The target is a bacterial HEAT repeat domain-containing protein.

Target sequence: MIRYFCPSCWAEVSKTEKICPYCKESIEKWDEKSFVEKLISSLTHSERSIVYRACYILGERREKTAVELLIHLLNSTNDHFLKEEIVEALGKIGDERALPVLINELLNNPSFLVRGKAATALENFKGSKEVIEALKRAMGDCSRYVKESALKSLDKLRSR

Starting binder sequence: SIREELEKILKKGDFKEPVLKFAEKYKDKFSSQSISLVKEYLDLFGGKRSKSRADKLIQILFGDKD

A model of the two together, with the target as the first chain:
């Protein structure tokens, strides 16, 4: 099923809508290139909900062109909830450039929510020695959510 | 149950203050990290009723425990 998003606020809309029911802006036709460029530029938007939605959409679309900016944003934000969204998107994209930051977030982020998302994200990468070792270290995490997420990802990597 | 009490609170039109009171009432039942995350979340996103906010607050407080 094809999903449609308002290019002004990134809320999900119906295919036939001409005016966004959420932000009230007109919904313009976009070619694929302009759509992706707008999404990526939205990662620096001042409205947090727009940034969160853009991260989600970039992850769902597996947009490898967004990976460098997502990594930069992950390293520069103090918003743990934004870090969750970025980590999830990087996991869905699955680009190897994200591995060092994902392992760092798994092992060192103070939020158990971010650590758990990082553990889940790693299941989408090759089960390299570094990935397996990081997940094994996460089995010693103080959070049950992180331990369970790490175990699940280890099981998935071993079964392929 | 504590979870059911929270779920009733999350049906209010604006649940920010009720959730903050709930978190203080039961602070010994939750990790200090979970309590801090609830406060940060409500400060950032407010407490107007929505399914996504309710689900996130449940995850923060109960997602680490059964």
């Amino acid at each position: 099923m094809i999903r449609y998003f308002c290019p002004s606020c990134w809320a999900e809309v119906s295919k036939t809508e001409k005016i966004c029911p959420y932000c009230k802006e007109s919904i313009e036709k976009w070619d694929e290139k302009s759509f992706v460029e707008k999404l990526i530029s939205s990662l620096t938007h001042s409205e947090r909900s727009i940034v969160y939605r853009a991260c989600y959409i970039l992850g769902e679309r597996r947009e490898k062109t967004a990976v460098e900016l997502l990594i930069h944003l992950l390293n520069s934000t103090n918003d743990h909830f934004l870090k969750e969204e970025i980590v999830e998107a990087l996991g869905k994209i699955g680009d190897e450039r994200a591995l060092p930051v994902l392992i760092n977030e798994l092992l060192n982020n103070p939020s158990f929510l971010v650590r758990g998302k990082a553990a889940t994200a790693l299941e989408n990468f090759k089960g390299s020695k570094e990935v397996i070792e990081a997940l094994k270290r996460a089995m010693g995490d103080c959070s049950r959510y992180v331990k369970e997420s790490a175990l699940k990802s280890l099981d998935k990597l071993r079964s392929r | 149950s504590i979870r059911e009490e929270l779920e009733k609170i999350l049906k209010k039109g604006d649940f920010k203050e009720p959730v903050l009171k709930f978190a203080e009432k039961y602070k010994d039942k939750f990790s200090s990290q979970s309590i801090s995350l609830v406060k940060e979340y409500l400060d950032l996103f407010g407490g107007k009723r929505s399914k996504s906010r309710a689900d996130k607050l449940i995850q923060i407080l109960f997602g680490d425990k059964d």

All structures and binding effects described here come from computational prediction, and none has been measured.

Is predicted binding downgraded when the starting binder's glutamine 59 goes to isoleucine and aspartate 64 to phenylalanine? No, this trial is an upgrade, and it becomes the current lead. Position 59, in the binder's fourth helix, moves from the target's Leu113 to its Tyr145, whose ring plausibly suits a nonpolar neighbor. Position 64, in the loop beyond, stays against the target's Phe112. Elsewhere, the binder's Gln33 loses a hydrogen bond to the target's backbone, its Ile60 leaves the target's Phe81, and its Glu40 is no longer near the like-charged target Asp79. Neither substitution can take the credit alone.

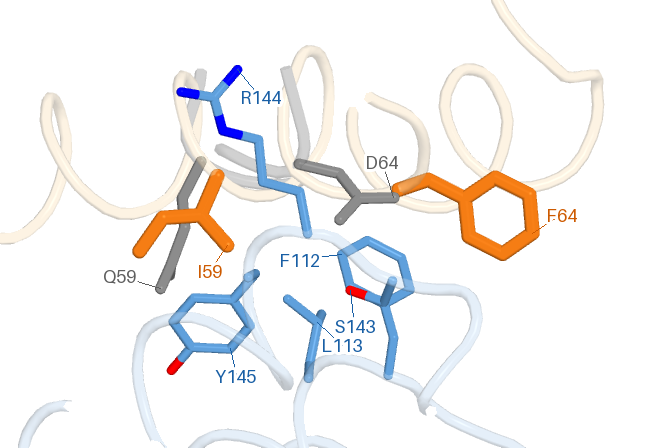
Glutamine 59 to isoleucine and aspartate 64 to phenylalanine beside the target's Phe112, Leu113 and Tyr145, with old side chains gray, new ones orange and target residues blue. Each close-up shows one of several predicted models, with close polar atoms joined by dashes; the text follows the consensus of the predictions, so the two can differ.

Is modelled binding enhanced by changing lysine 56 to arginine, isoleucine 59 to lysine and phenylalanine 64 to leucine? No, it is greatly diminished, and the binder cannot be placed reliably. The lead has a salt bridge from Lys56 to the target's Glu84, along with nonpolar contacts at 59 and 64. Putting a charge where isoleucine met the target's Tyr145 may be costly, but any of the substitutions could contribute.

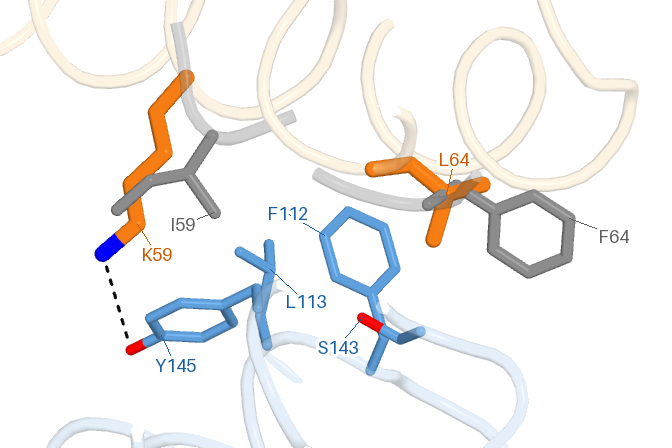
Isoleucine 59 to lysine and phenylalanine 64 to leucine, with the target's Phe112, Leu113 and Tyr145.

How does phenylalanine 64 to valine compare with the current lead in predicted affinity? It matches closely, and the lead stays. The smaller valine still rests against the target's Phe112, suggesting that this loop position does not need an aromatic ring.

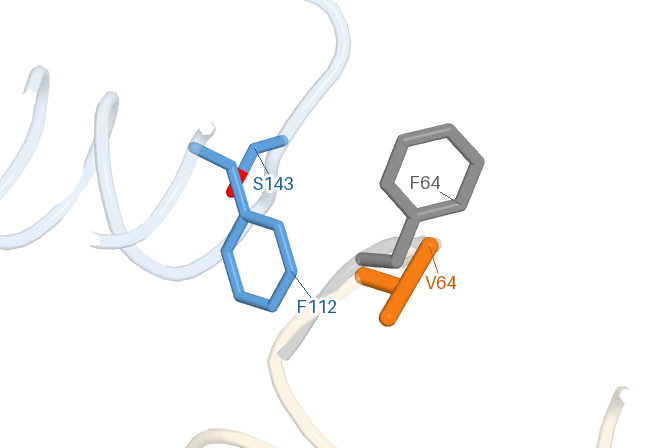
Phenylalanine 64 to valine, with the target's Phe112 and Ser143.

Should we expect weaker binding from glutamate 40 to aspartate? No, it is essentially a lateral move and is not kept. In the lead's model, this third-helix glutamate forms a salt bridge with the target's Arg48, hydrogen bonds to its His80 and lies against its Phe81. The shorter aspartate only grazes Phe81, so those polar links apparently add little overall.

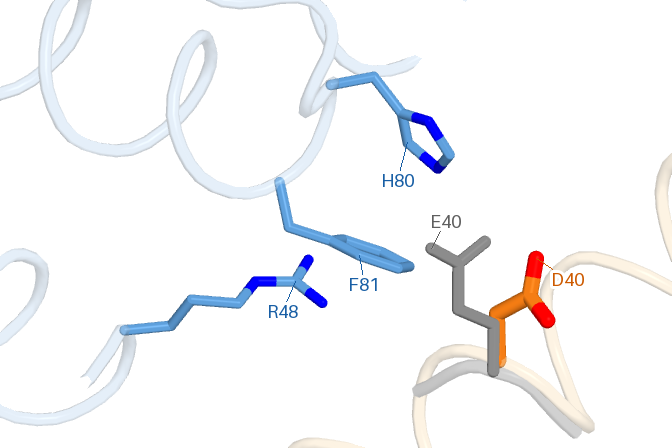
Glutamate 40 to aspartate, with the target's Arg48, His80 and Phe81.

Does leucine 37 to isoleucine strengthen predicted binding? Yes, and the variant takes over as the current lead. Leucine, also in the third helix, touches the target's Leu113, while isoleucine reaches His80 and Phe81 as well. The side chains are equal in size, so branching closer to the backbone probably gives a better fit to this surface.

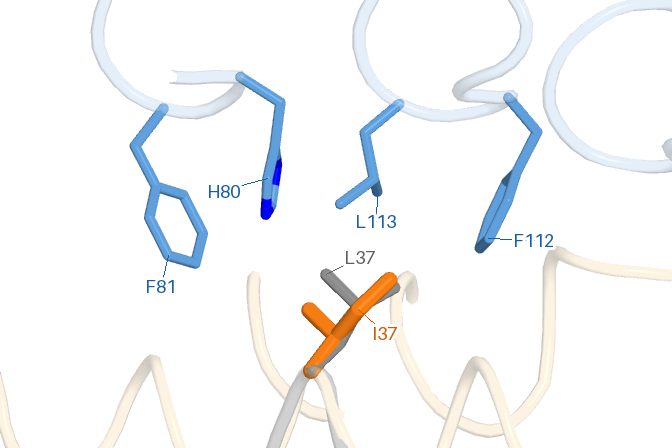
Leucine 37 to isoleucine, with the target's His80, Phe81, Phe112 and Leu113.

Where does expected affinity stand after changing tyrosine 41 to methionine, phenylalanine 45 to serine and isoleucine 59 to glutamine? It falls far short of the lead, with no dependable binding arrangement. The binder gives up the rings that met the target's Phe81 and Tyr52, plus the isoleucine beside its Tyr145. So much lost nonpolar surface is a likely cause, though the blame cannot be apportioned.

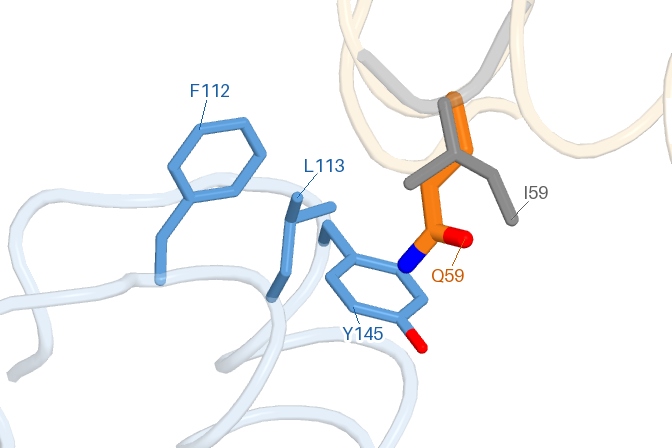
Isoleucine 59 to glutamine, overlaid on the earlier design's pose, with the target's Phe112, Leu113 and Tyr145.

Is changing isoleucine 59 to leucine and isoleucine 60 to leucine a predicted downgrade? Yes, a large one, leaving the binder's position uncertain. In the lead, these residues sit against the target's Tyr145 and Leu113, respectively. Leucine is similarly greasy, so shape seems to matter at one or both positions.

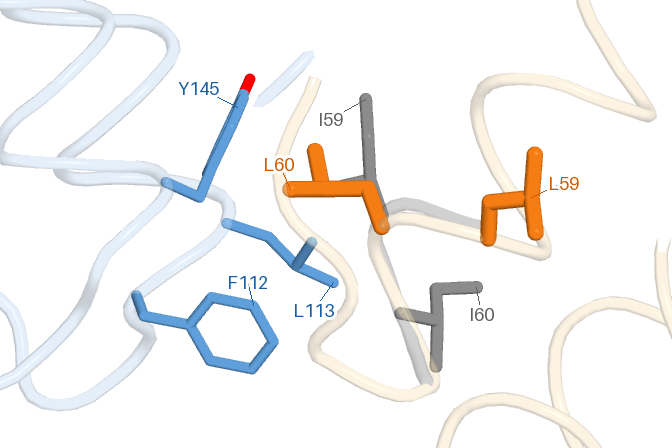
Isoleucines 59 and 60 to leucine, overlaid on the earlier design's pose, with the target's Phe112, Leu113 and Tyr145.

Is computed binding improved by tyrosine 41 to aspartate? No, it is diminished. Both residues contact the target's Phe81, but a short, charged side chain is probably a poor replacement for a broad ring against that nonpolar face.

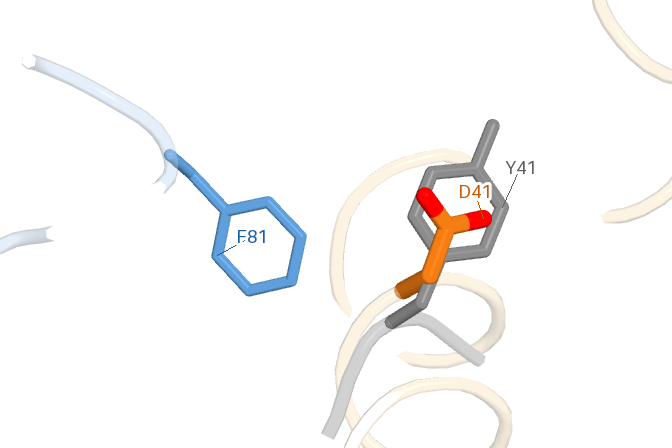
Tyrosine 41 to aspartate, with the target's Phe81.

How does predicted affinity compare after changing glutamate 40 to lysine and leucine 44 to asparagine? It is about level, so the lead is unchanged. Lysine keeps contact with the target's Phe81 but drops the hydrogen bond to His80, and asparagine only brushes the target's Arg48 and Phe81, where leucine sat snugly. Meanwhile, the binder's Ile37 trades the target's His80 for Phe112, and its Lys56 and Phe64 gain the target's Leu113 and Cys142, respectively. These shifts may offset the losses.

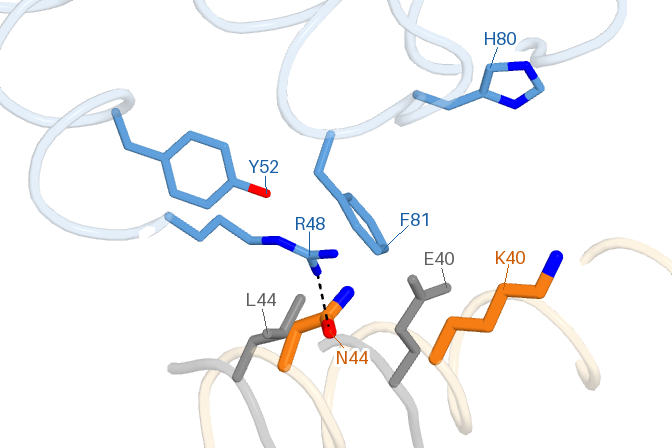
Glutamate 40 to lysine and leucine 44 to asparagine, with the target's Arg48, Tyr52, His80 and Phe81.

Does isoleucine 60 to glycine set modelled binding back? Yes, severely, and no credible complex emerges. Glycine removes the side chain that met the target's Leu113, and its flexibility may also loosen the binder's fourth helix.

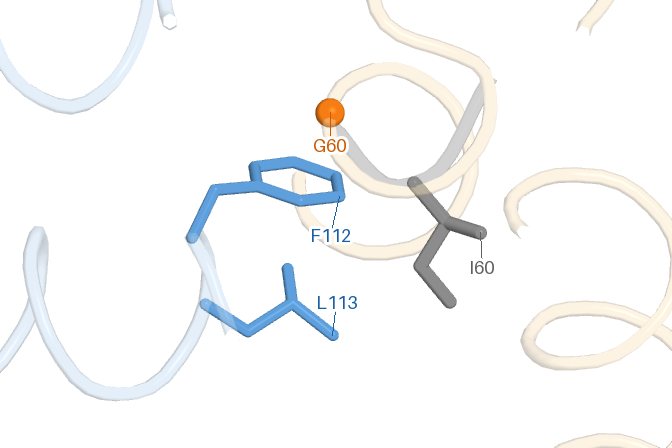
Isoleucine 60 to glycine, overlaid on the earlier design's pose, with the target's Phe112 and Leu113.

Is tighter binding predicted for tyrosine 41 to glutamine together with aspartate 66 to glutamine? No, it is expected to be far weaker, and the binder's placement is unresolved. Tyr41 lay against the target's Phe81, whereas Asp66, at the binder's tip, only skimmed the target's Arg144. Losing the ring is the likelier cause, though this trial does not separate the two.

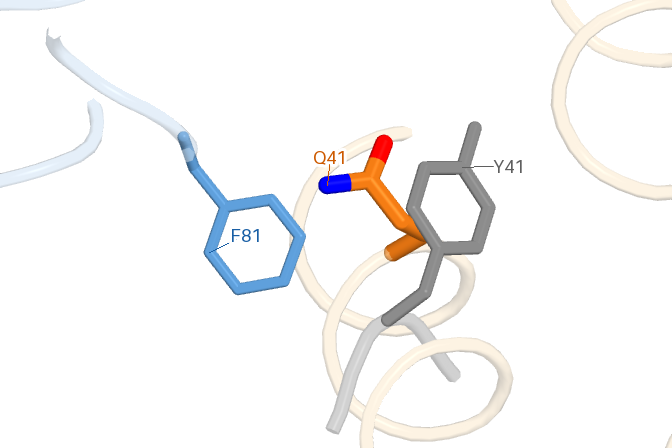
Tyrosine 41 to glutamine, with the target's Phe81.

How does tyrosine 41 to histidine measure up in computed affinity? It falls short of the lead. Histidine still meets the target's Phe81, while the binder's Glu40 loses its hydrogen bond to the target's His80 and its Lys56 gains contact with the target's Leu113. A smaller, more polar ring apparently cannot stand in for tyrosine.

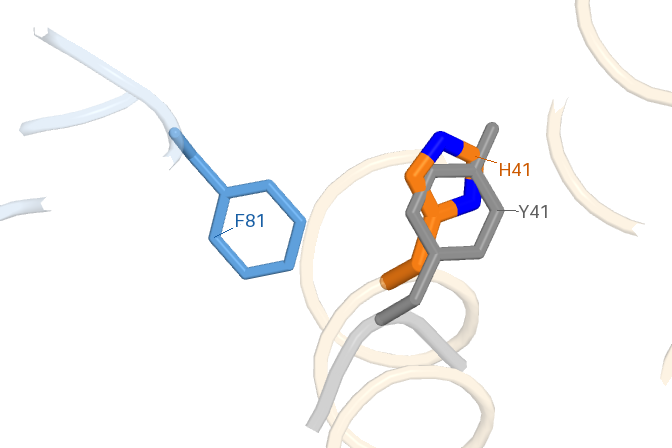
Tyrosine 41 to histidine, with the target's Phe81.

Would isoleucine 60 to phenylalanine count as a downgrade in predicted binding? Yes, a steep one, without a trustworthy bound structure. The ring may be too bulky for the space beside the target's Leu113. Since glycine also fares badly, the position seems to need a particular size and shape.

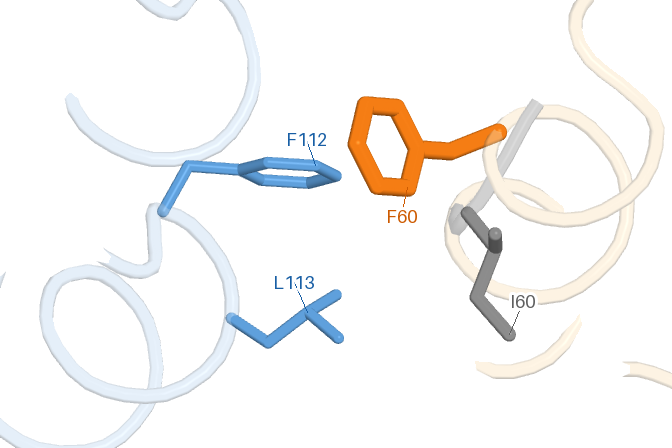
Isoleucine 60 to phenylalanine, with the target's Phe112 and Leu113.

Is expected binding enhanced by phenylalanine 64 to aspartate? Yes, and this becomes the current lead. The restored starting residue still contacts the target's Phe112, and the binder's Asp66 gains a salt bridge with the target's Lys147. A more acidic tail may suit this positively charged corner. In hindsight, the first trial's gain probably owed more to Ile59.

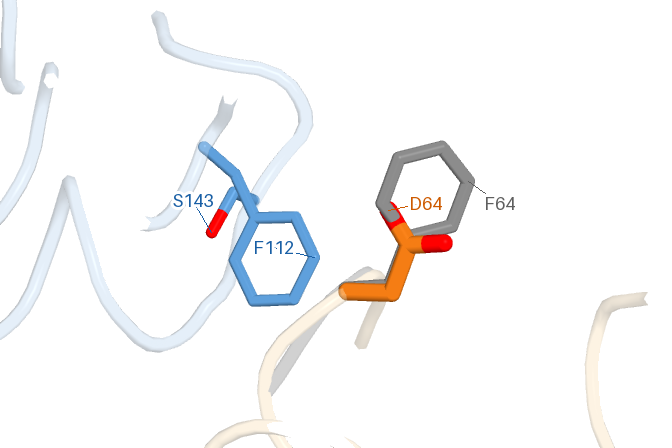
Phenylalanine 64 to aspartate, with the target's Phe112 and Ser143.

How does the lead's predicted affinity compare with that of a variant changing alanine 23 to valine, valine 38 to alanine and leucine 44 to arginine? They match closely, and the variant is set aside. Positions 23 and 38 make no lasting contact with the target, before or after. Arginine keeps leucine's contact with the target's Phe81 and adds a salt bridge to Asp79 and a hydrogen bond to Tyr52. It also brings positive charge near the target's Arg48, which may cancel the benefit.

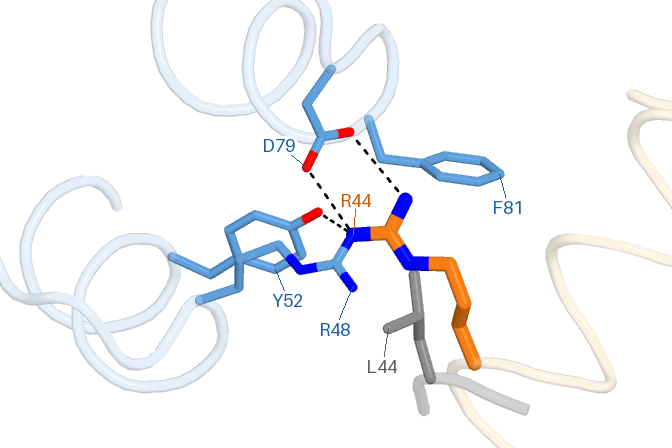
Leucine 44 to arginine, with the target's Arg48, Tyr52, Asp79 and Phe81.

Is modelled binding worse with serine 34 to leucine, leucine 44 to arginine and arginine 53 to lysine? No, it is an upgrade, and all three carry into the new lead. Leu34 reaches the target's Phe112, where serine had no steady partner. Arg44 again meets the target's Phe81 and pairs with its Asp79 near Arg48, while position 53 stays out of contact. The binder's Lys56 gains the target's Phe81, and its Ile37 loses the target's Leu113. Since Arg44 brought no net gain in the previous combination, Leu34's nonpolar contact is a plausible explanation, though it is not isolated.

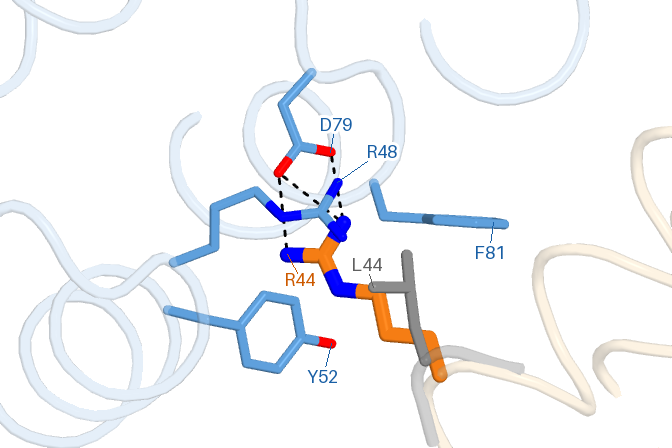
Leucine 44 to arginine, with the target's Arg48, Tyr52, Asp79 and Phe81.

Does predicted binding benefit from changing leucine 34 to alanine, glutamate 40 to glutamine and phenylalanine 45 to tryptophan? No, it is greatly diminished. Alanine no longer reaches the target's Phe112, although glutamine keeps Phe81 and tryptophan keeps Tyr52 and Phe81. Among other shifts, the binder's Arg44 gains a hydrogen bond to the target's Tyr52, its Lys56 trades the target's Phe81 for Leu113, and its Phe62 loses a backbone hydrogen bond to the target's Arg144. Losing Leu34 and fitting in a larger ring could both be costly.

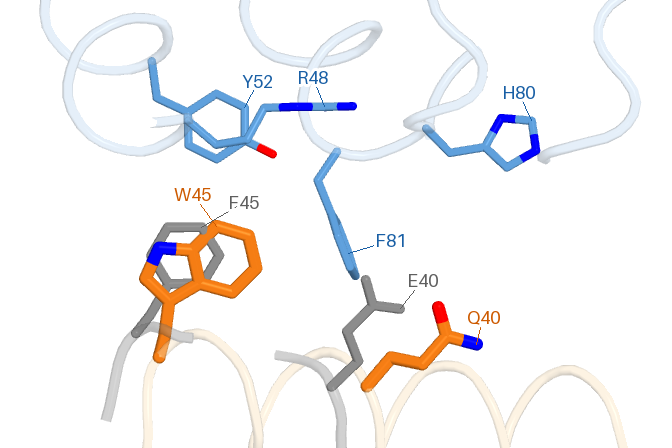
Glutamate 40 to glutamine and phenylalanine 45 to tryptophan, with the target's Arg48, Tyr52, His80 and Phe81.

How does phenylalanine 45 to histidine compare with the current lead in expected affinity? It falls far short. Phenylalanine lies against the target's Tyr52 and Phe81, while histidine holds no stable contact. The binder's Arg44 also loses its salt bridge to the target's Asp79, and new contacts, including a salt bridge from the binder's Glu40 to the target's Arg48, do not compensate. This aromatic patch appears to need a nonpolar partner.

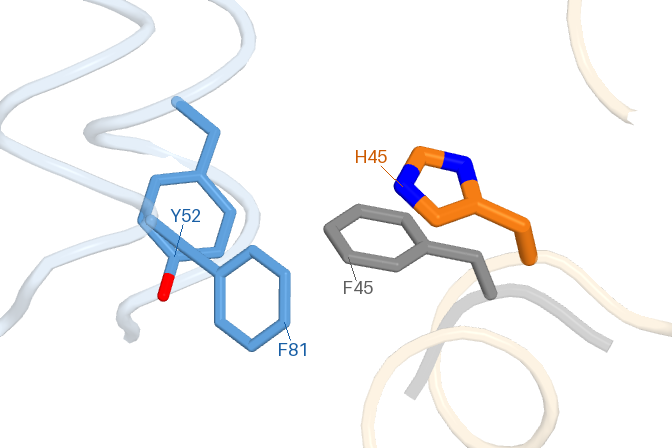
Phenylalanine 45 to histidine, with the target's Tyr52 and Phe81.

The best design overall carries serine 34 to leucine, leucine 37 to isoleucine, leucine 44 to arginine, arginine 53 to lysine and glutamine 59 to isoleucine. It is predicted to bind far better than the starting binder, with a confidently modelled interface.

Final binder sequence: SIREELEKILKKGDFKEPVLKFAEKYKDKFSSQLISIVKEYLDRFGGKRSKSKADKLIIILFGDKD

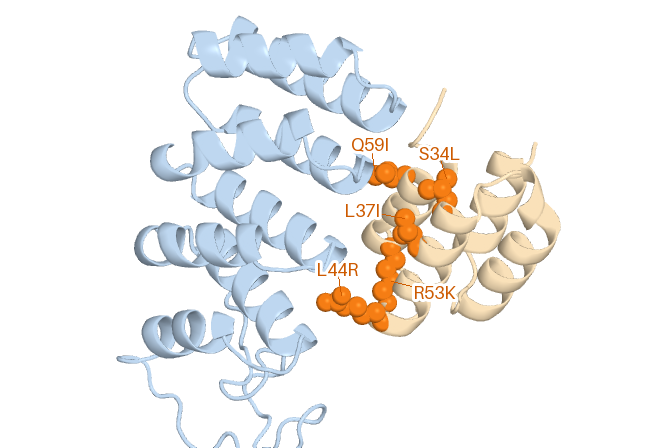
The whole final complex, with the target pale blue, the binder pale orange and side chains that differ from the start as orange spheres.

The predictions favor well-fitted nonpolar side chains over the target's exposed rings. On the binder's third helix, that means Ile37, Tyr41 and Phe45 around the target's Phe81, with Phe45 also meeting Tyr52, and probably Leu34 against the target's Phe112. On the fourth helix, they favor Ile59 against the target's Tyr145 and Ile60 against its Leu113.

Around this core, the best model pairs the binder's Arg44, Lys56 and Asp66 with the target's Asp79, Glu84 and Lys147, respectively, while the backbone at binder positions 62 and 63 hydrogen bonds to the target's Ser143 to Tyr145 stretch. Binder positions 40 and 44 appear tolerant, and aspartate is preferred to phenylalanine at 64. The changes predicted to be worth avoiding are smaller, more polar residues at 41 and 45, glycine or a bulky ring at 60, and leucine at 59 and 60 together.